Designing a small helical binder for MobC

A lone tryptophan marks one end of the binding site on MobC, a mobilisation protein from Bacteroidota. From there the site runs along helices lined with hydrophobic side chains and dotted with arginine and lysine. All structures and binding effects here are model predictions, and experiments might show something different.

Target sequence: MNDKVKNRDRRVTIRLTEQEYGKIHSQWTNSTCRKLADFIRRRLFGKAIVTTYRNRSLDDFMAEMVQLRRELNSIGNNFNQAVHKLHMSDTDAEVKMWLRIFKKDRLTLLNHTEKIKEKINSIADQWLQ

Starting binder, two helices joined by a loop: SKEKKKKYKEVMKELDKVPKLLKKLEKELKKADGGHVDKEKIAKILEQIGEAIEKYIEALEKV

In silico complex, binder last:
Amino acid sequence: MNDKVKNRDRRVTIRLTEQEYGKIHSQWTNSTCRKLADFIRRRLFGKAIVTTYRNRSLDDFMAEMVQLRRELNSIGNNFNQAVHKLHMSDTDAEVKMWLRIFKKDRLTLLNHTEKIKEKINSIADQWLQ
Amino acid sequence: SKEKKKKYKEVMKELDKVPKLLKKLEKELKKADGGHVDKEKIAKILEQIGEAIEKYIEALEKV
């Protein structure tokens, strides 16, 4: 039947040496987890999630790059329109007006540039292996 | 792979041009607030931003 995340009704029992338990207990007390069981679950599913997440990170990266390409094309078109508007402008006041209107696009482009750099750097380690 | 990493470095190279060009643009806008507007230089910077975006998109398509 559907095992919803609301209740944990399955038990797993393992035996640990004194050294193994000591390590787990020390790591738990140095963590922010209030209960040992929560710490253990986070370590089990955190490691598995991290491994699975690395594989999904490559897929997520490609999907995000497609979306960012679309947004960058739109920003590029807006910048081309800004060049056209500048050539049509006769006064310094008109130039200032159009450049202020495009301020949002300039900030968006900068933000996207930084996001892309962060994503590439976070995934680059996968290529070293 | 090393080949994929090399292609991403090309993407990064084109992408790094964008912040530099935006800094140049902001400098010209500060001069405009002081009453000096260099319309031709501003238009050239905007054209260079468009070219950097196009080359960045082209580099992404090869990944």

Every swap is made in the binder, and each variant is compared with the baseline, the best design up to that point.

1. Q: What does L29I/E61A do? A: Predicted affinity increases, and the variant becomes the baseline. In the first helix, I29 keeps leucine's contact with target L99 and adds R106. In the second, A61 gives up a salt bridge to target R69. That bridge appears dispensable, though the swaps' separate effects are unknown.

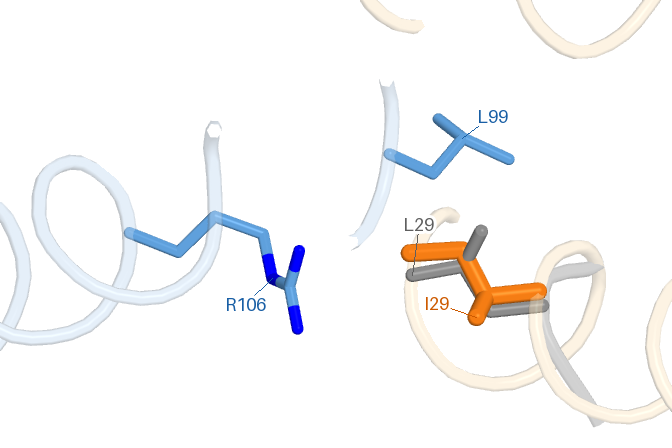
L29I beside target L99 and R106, with the old side chain gray, the new one orange and target residues blue. Dashes in these pictures mark polar contacts in a single prediction; only those that persist from model to model count as bonds in the text.

2. Q: How does L15N/E40N/Y56W fare? A: It is predicted to be tolerated, without gain, so the baseline stays. N15 hydrogen-bonds to the target's T113 backbone but loses leucine's packing against I116 and K117. The larger W56 adds target H112 and T113, while position 40 hardly participates either way. Gains and losses may cancel.

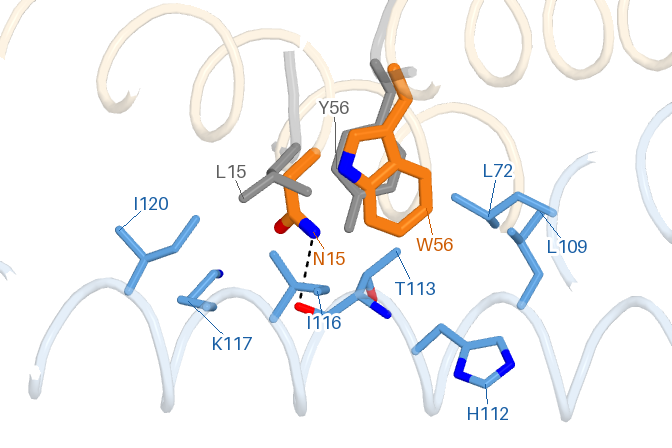
Y56W and L15N near target L72, H112, T113 and I116.

3. Q: What comes of K5M/Y8F/L46I? A: The calculation favors it, and all three swaps carry forward. Without tyrosine's hydroxyl, F8 loses a hydrogen bond to target N121 but nestles among F61, I120, I123 and W127. I46 trades target A82 for F102, and M5 loses lysine's contact with L128. Better hydrophobic fit is a plausible explanation.

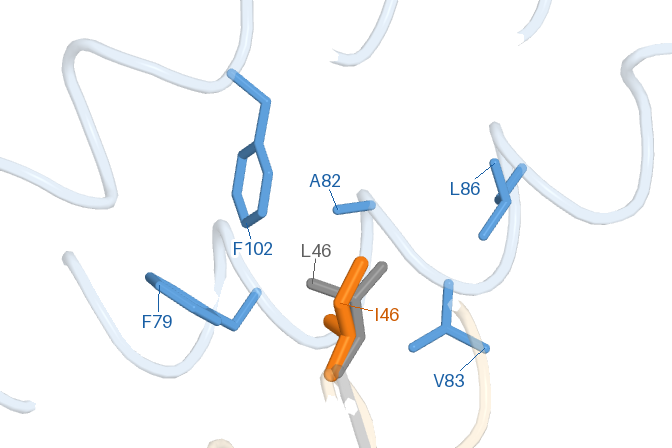
L46I among target F79, A82, V83 and F102.

4. Q: Does G34T matter? A: Predicted affinity is essentially unchanged, and G34 stays. At this end of the first helix, neither glycine nor threonine makes lasting contact with the target.

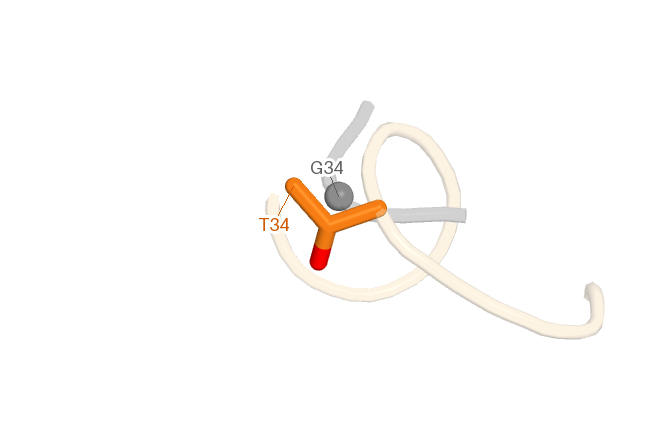
G34T, with no target residue close enough to draw.

5. Q: What about H36G? A: The calculation is indifferent, so the baseline keeps H36. This loop histidine has no stable target contact to lose, and glycine only grazes target D92.

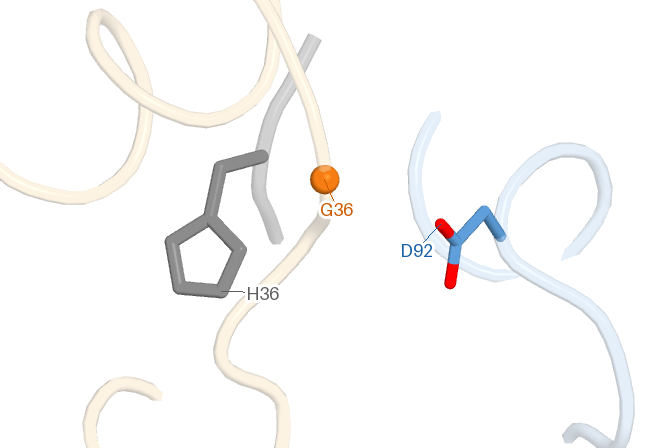
H36G near target D92.

6. Q: What follows from L25A/I42V/E47I? A: It is predicted to be severely damaging and is dropped. No reliable binding arrangement emerges. In the baseline, L25 lies against target R106, I42 against L86 and L99, and E47 against V83. Shortening two hydrophobic side chains may loosen the fit, but E47I could also contribute.

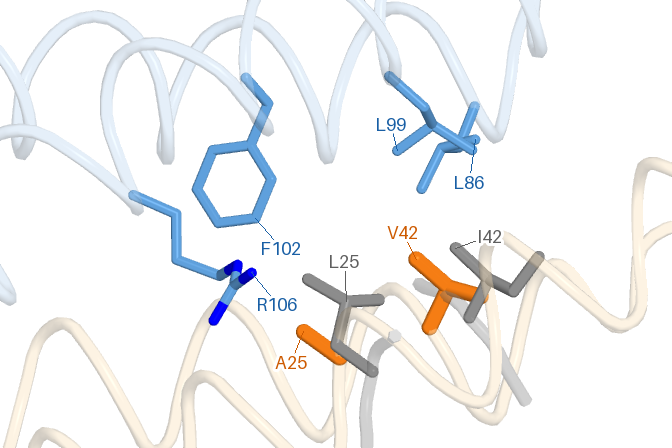
I42V and L25A near target L86, L99 and R106.

7. Q: How does F8Y/I46L/E47K compare? A: It comes out far behind in the prediction, with no dependable placement on the target. Y8 and L46 both occur in earlier designs that dock, so suspicion falls on the charge reversal at 47, beside target V83. That swap is not tested alone, however.

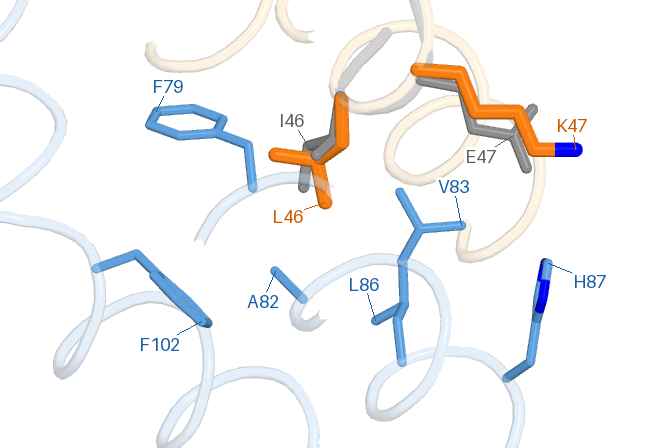
I46L and E47K near target F79, V83 and F102.

8. Q: What happens with S1N/K4A/V63A at the binder's ends? A: Predicted affinity decreases, and the baseline stands. N1 and A4 both lie against target W127, as K4 did. A63 loses valine's faint touch on target F61. These small contact changes do not clearly explain the decline.

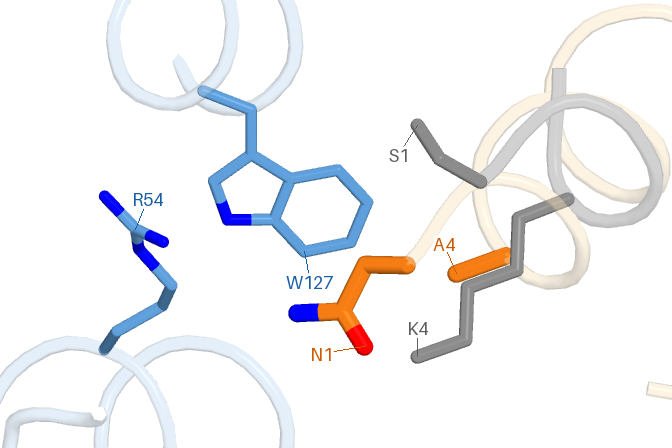
K4A and S1N near target R54 and W127.

9. Q: What is the effect of F8Y/E26D/I42R? A: The calculation strongly disfavors it and cannot place the binder with confidence. Aspartate shortens the side chain that forms a salt bridge with target R106. Arginine brings charge to a position packed against target L86 and L99. Either could hurt, and the return of Y8 cannot be judged separately.

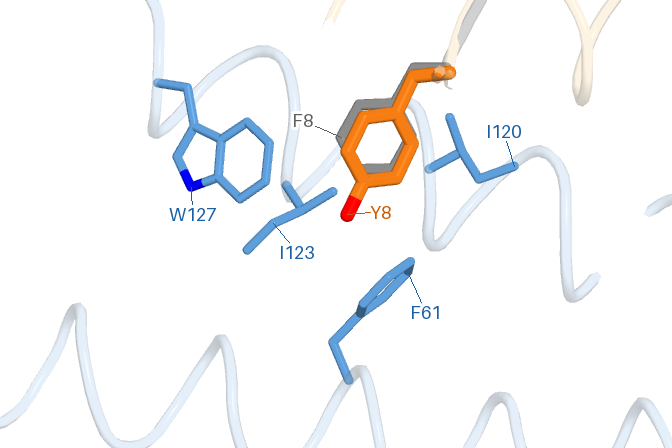
F8Y, overlaid on the baseline's pose, near target F61, I120, I123 and W127.

10. Q: How about E26W/I42Y/I57D? A: Predicted affinity decreases sharply, and no convincing complex forms. Tryptophan cannot keep E26's salt bridge to target R106, and tyrosine may crowd the space by L86 and L99. Aspartate replaces an isoleucine resting on target R69, L72 and N73. Any of these could be responsible.

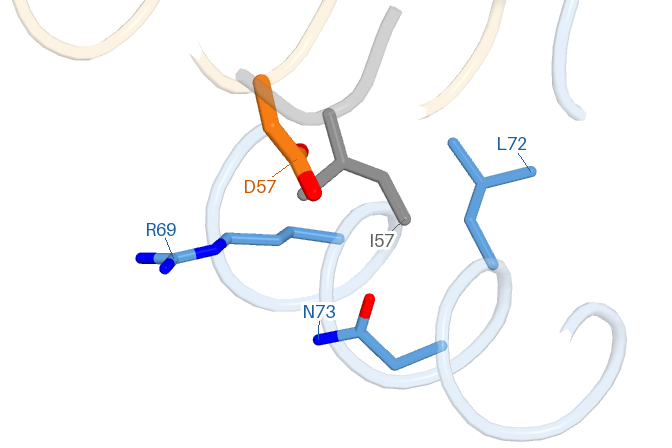
I57D beside target R69, L72 and N73.

11. Q: What does V37E/I57E bring? A: It is predicted to diminish binding greatly, leaving the binder's position uncertain. Loop residue V37 normally touches target D92, V95 and K96, and I57 covers L72. Both become acidic, and the target's nearby K96 and R69 apparently cannot compensate for replacing hydrophobic side chains.

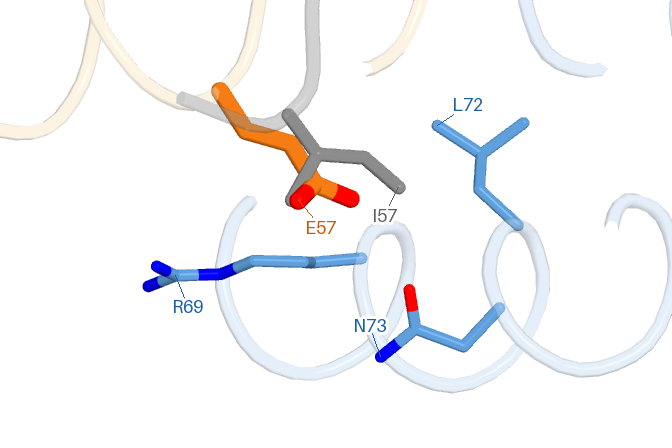
I57E beside target R69, L72 and N73.

12. Q: Where does L22M/I49F land? A: It comes out behind in the prediction and is set aside. M22 keeps target R106 but loses L109 and L110, while F49 adds L109 to its contact with F79. Binder E26 also loses its salt bridge to R106, suggesting that the new shapes disturb neighboring interactions.

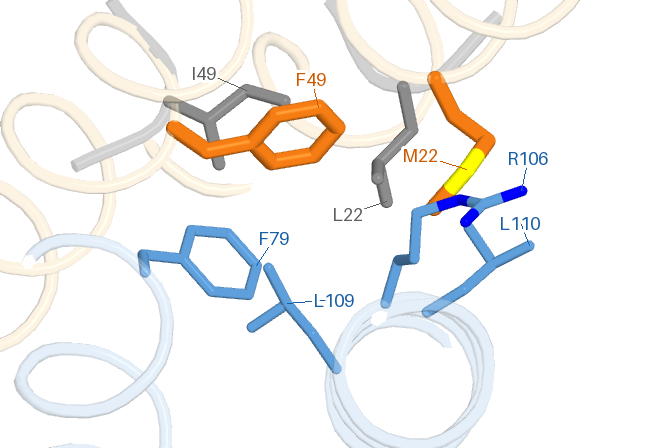
L22M and I49F near target F79, R106, L109 and L110.

13. Q: What does Y56L do alone? A: It is predicted to boost binding and joins the baseline. Leucine keeps target L72 and releases I116, which binder L60 now reaches. A compact side chain may let the second helix settle better, although the tolerated variant containing W56 suggests that size is no strict limit.

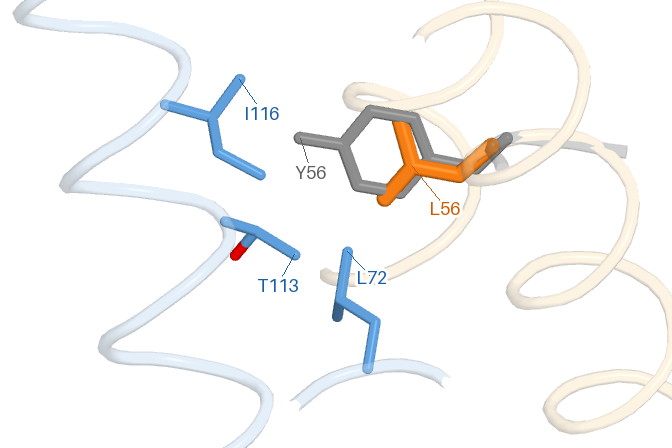
Y56L near target L72, T113 and I116.

14. Q: And A61Q? A: The prediction comes out about level, so A61 remains. Glutamine rests against target R69, which alanine only brushes, but the added contact brings no evident benefit.

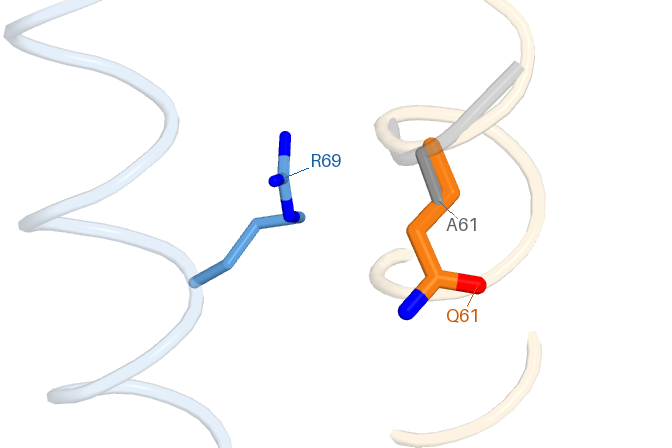
A61Q beside target R69.

15. Q: What results from M5V/K39W/L56D? A: The calculation disfavors it heavily and finds no trustworthy docking. Tryptophan lacks the amino group with which K39 can hydrogen-bond to the target backbone at L86 and S89. D56 would put charge against target L72, and V5 shortens a side chain that now touches A124. Their individual costs are unresolved.

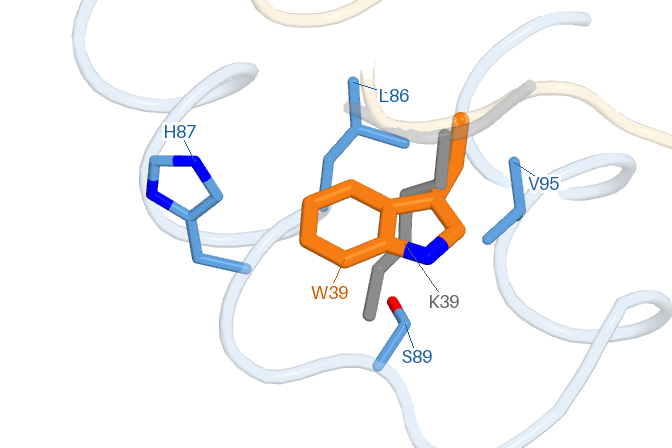
K39W near target L86, H87, S89 and V95.

16. Q: Does D33K/V63F change anything? A: It is predicted to be tolerated, with no real advance, and is not kept. Position 33 only skims target K96 with either charge. F63 reaches target F61, I120 and W127, but binder F8 loses F61 and I123. The two rings may compete for one patch.

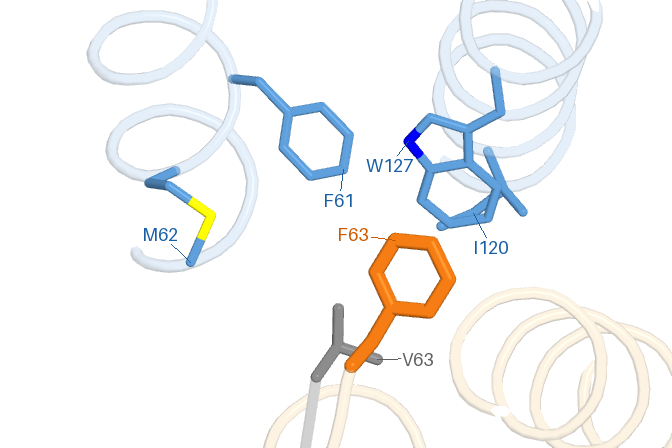
V63F among target F61, M62, I120 and W127.

17. Q: How does F8L/D16N/P19E turn out? A: It is predicted to be advantageous and becomes the baseline. L8 retains only target I120 from phenylalanine's contacts, while N16 gains a hydrogen bond to K117. Where proline touched target L110, E19 hydrogen-bonds to T113 and forms a salt bridge with K117. These polar links may outweigh the lost packing, and removing proline may steady the helix, but no swap is isolated.

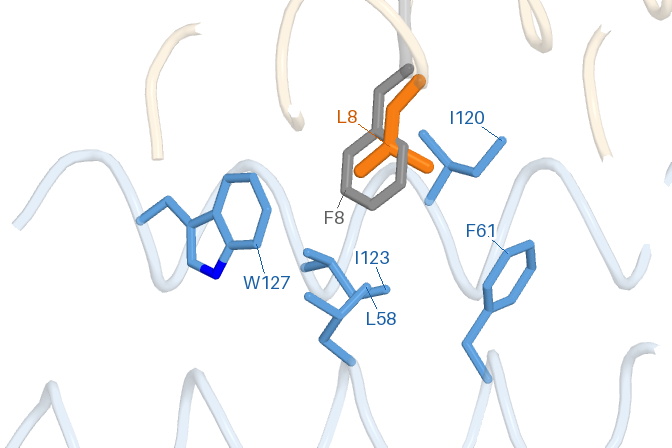
F8L near target F61, I120, I123 and W127.

18. Q: What about E26Q/I53D/V63W? A: Predicted affinity decreases, so the baseline holds. Q26 exchanges the salt bridge to target R106 for a hydrogen bond. D53 keeps target L72 but loses G76 and L109, placing charge on a hydrophobic surface. W63's new contacts with target L58 and F61 apparently do not make up the difference.

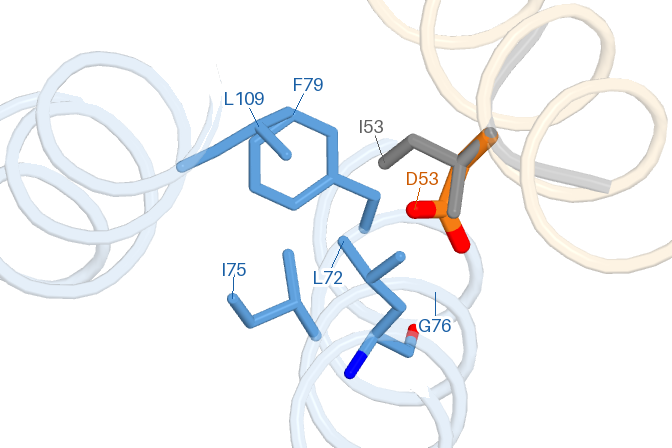
I53D near target L72, G76 and L109.

19. Q: What does S1D/L15I do? A: The calculation sees little difference, and neither swap is kept. I15 covers target T113, I116 and K117 just as leucine does, and D1 only grazes R54 and W127. Binder N16 loses its hydrogen bond to K117 without an obvious overall cost.

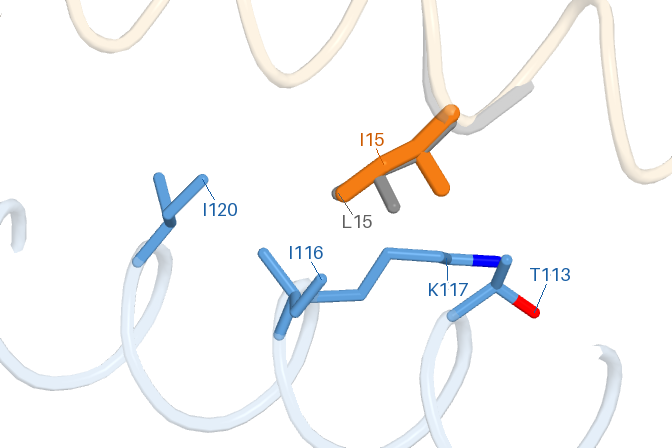
L15I beside target T113, I116 and K117.

The best design is variant 17, which carries K5M/Y8L/D16N/P19E/L29I/L46I/Y56L/E61A relative to the start. It comes out far ahead of the starting binder in the prediction, with a confidently modelled interface.

Final sequence: SKEKMKKLKEVMKELNKVEKLLKKLEKEIKKADGGHVDKEKIAKIIEQIGEAIEKLIEALAKV

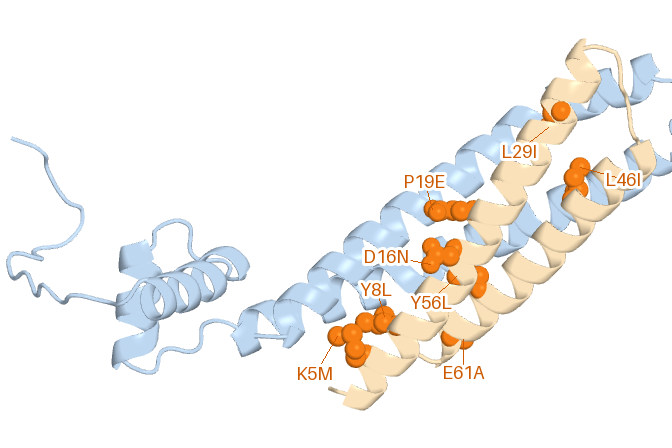
The final complex, with the target pale blue, the binder pale orange and side chains that differ from the start as orange spheres.

So what does this target want? The predictions favor a long stripe of mostly medium-sized hydrophobic side chains. On the binder's first helix, L8 and M12 meet target I120, L15 meets I116, L22 meets L109 and L110, and I29 meets L99. On the second, I42 meets target L99, I46 and I49 meet F79, and I53, L56 and I57 gather around L72. Leucine over tyrosine at 56 is the only gain traced to a single swap.

The favored designs add polar partners along this stripe: binder E26 for target R106, N16 and E19 for K117, and K39 for the backbone at S89. Binder positions 34, 36 and 61 look permissive, and extra contacts at 61 or 63 bring no predicted gain by themselves in the variants tried.

The predictions argue against charge at binder positions 37, 42, 53, 56 and 57, and against replacing E26, K39, I42 or E47. Each of these cautions rests on variants with several swaps, so the blame for any one position remains uncertain.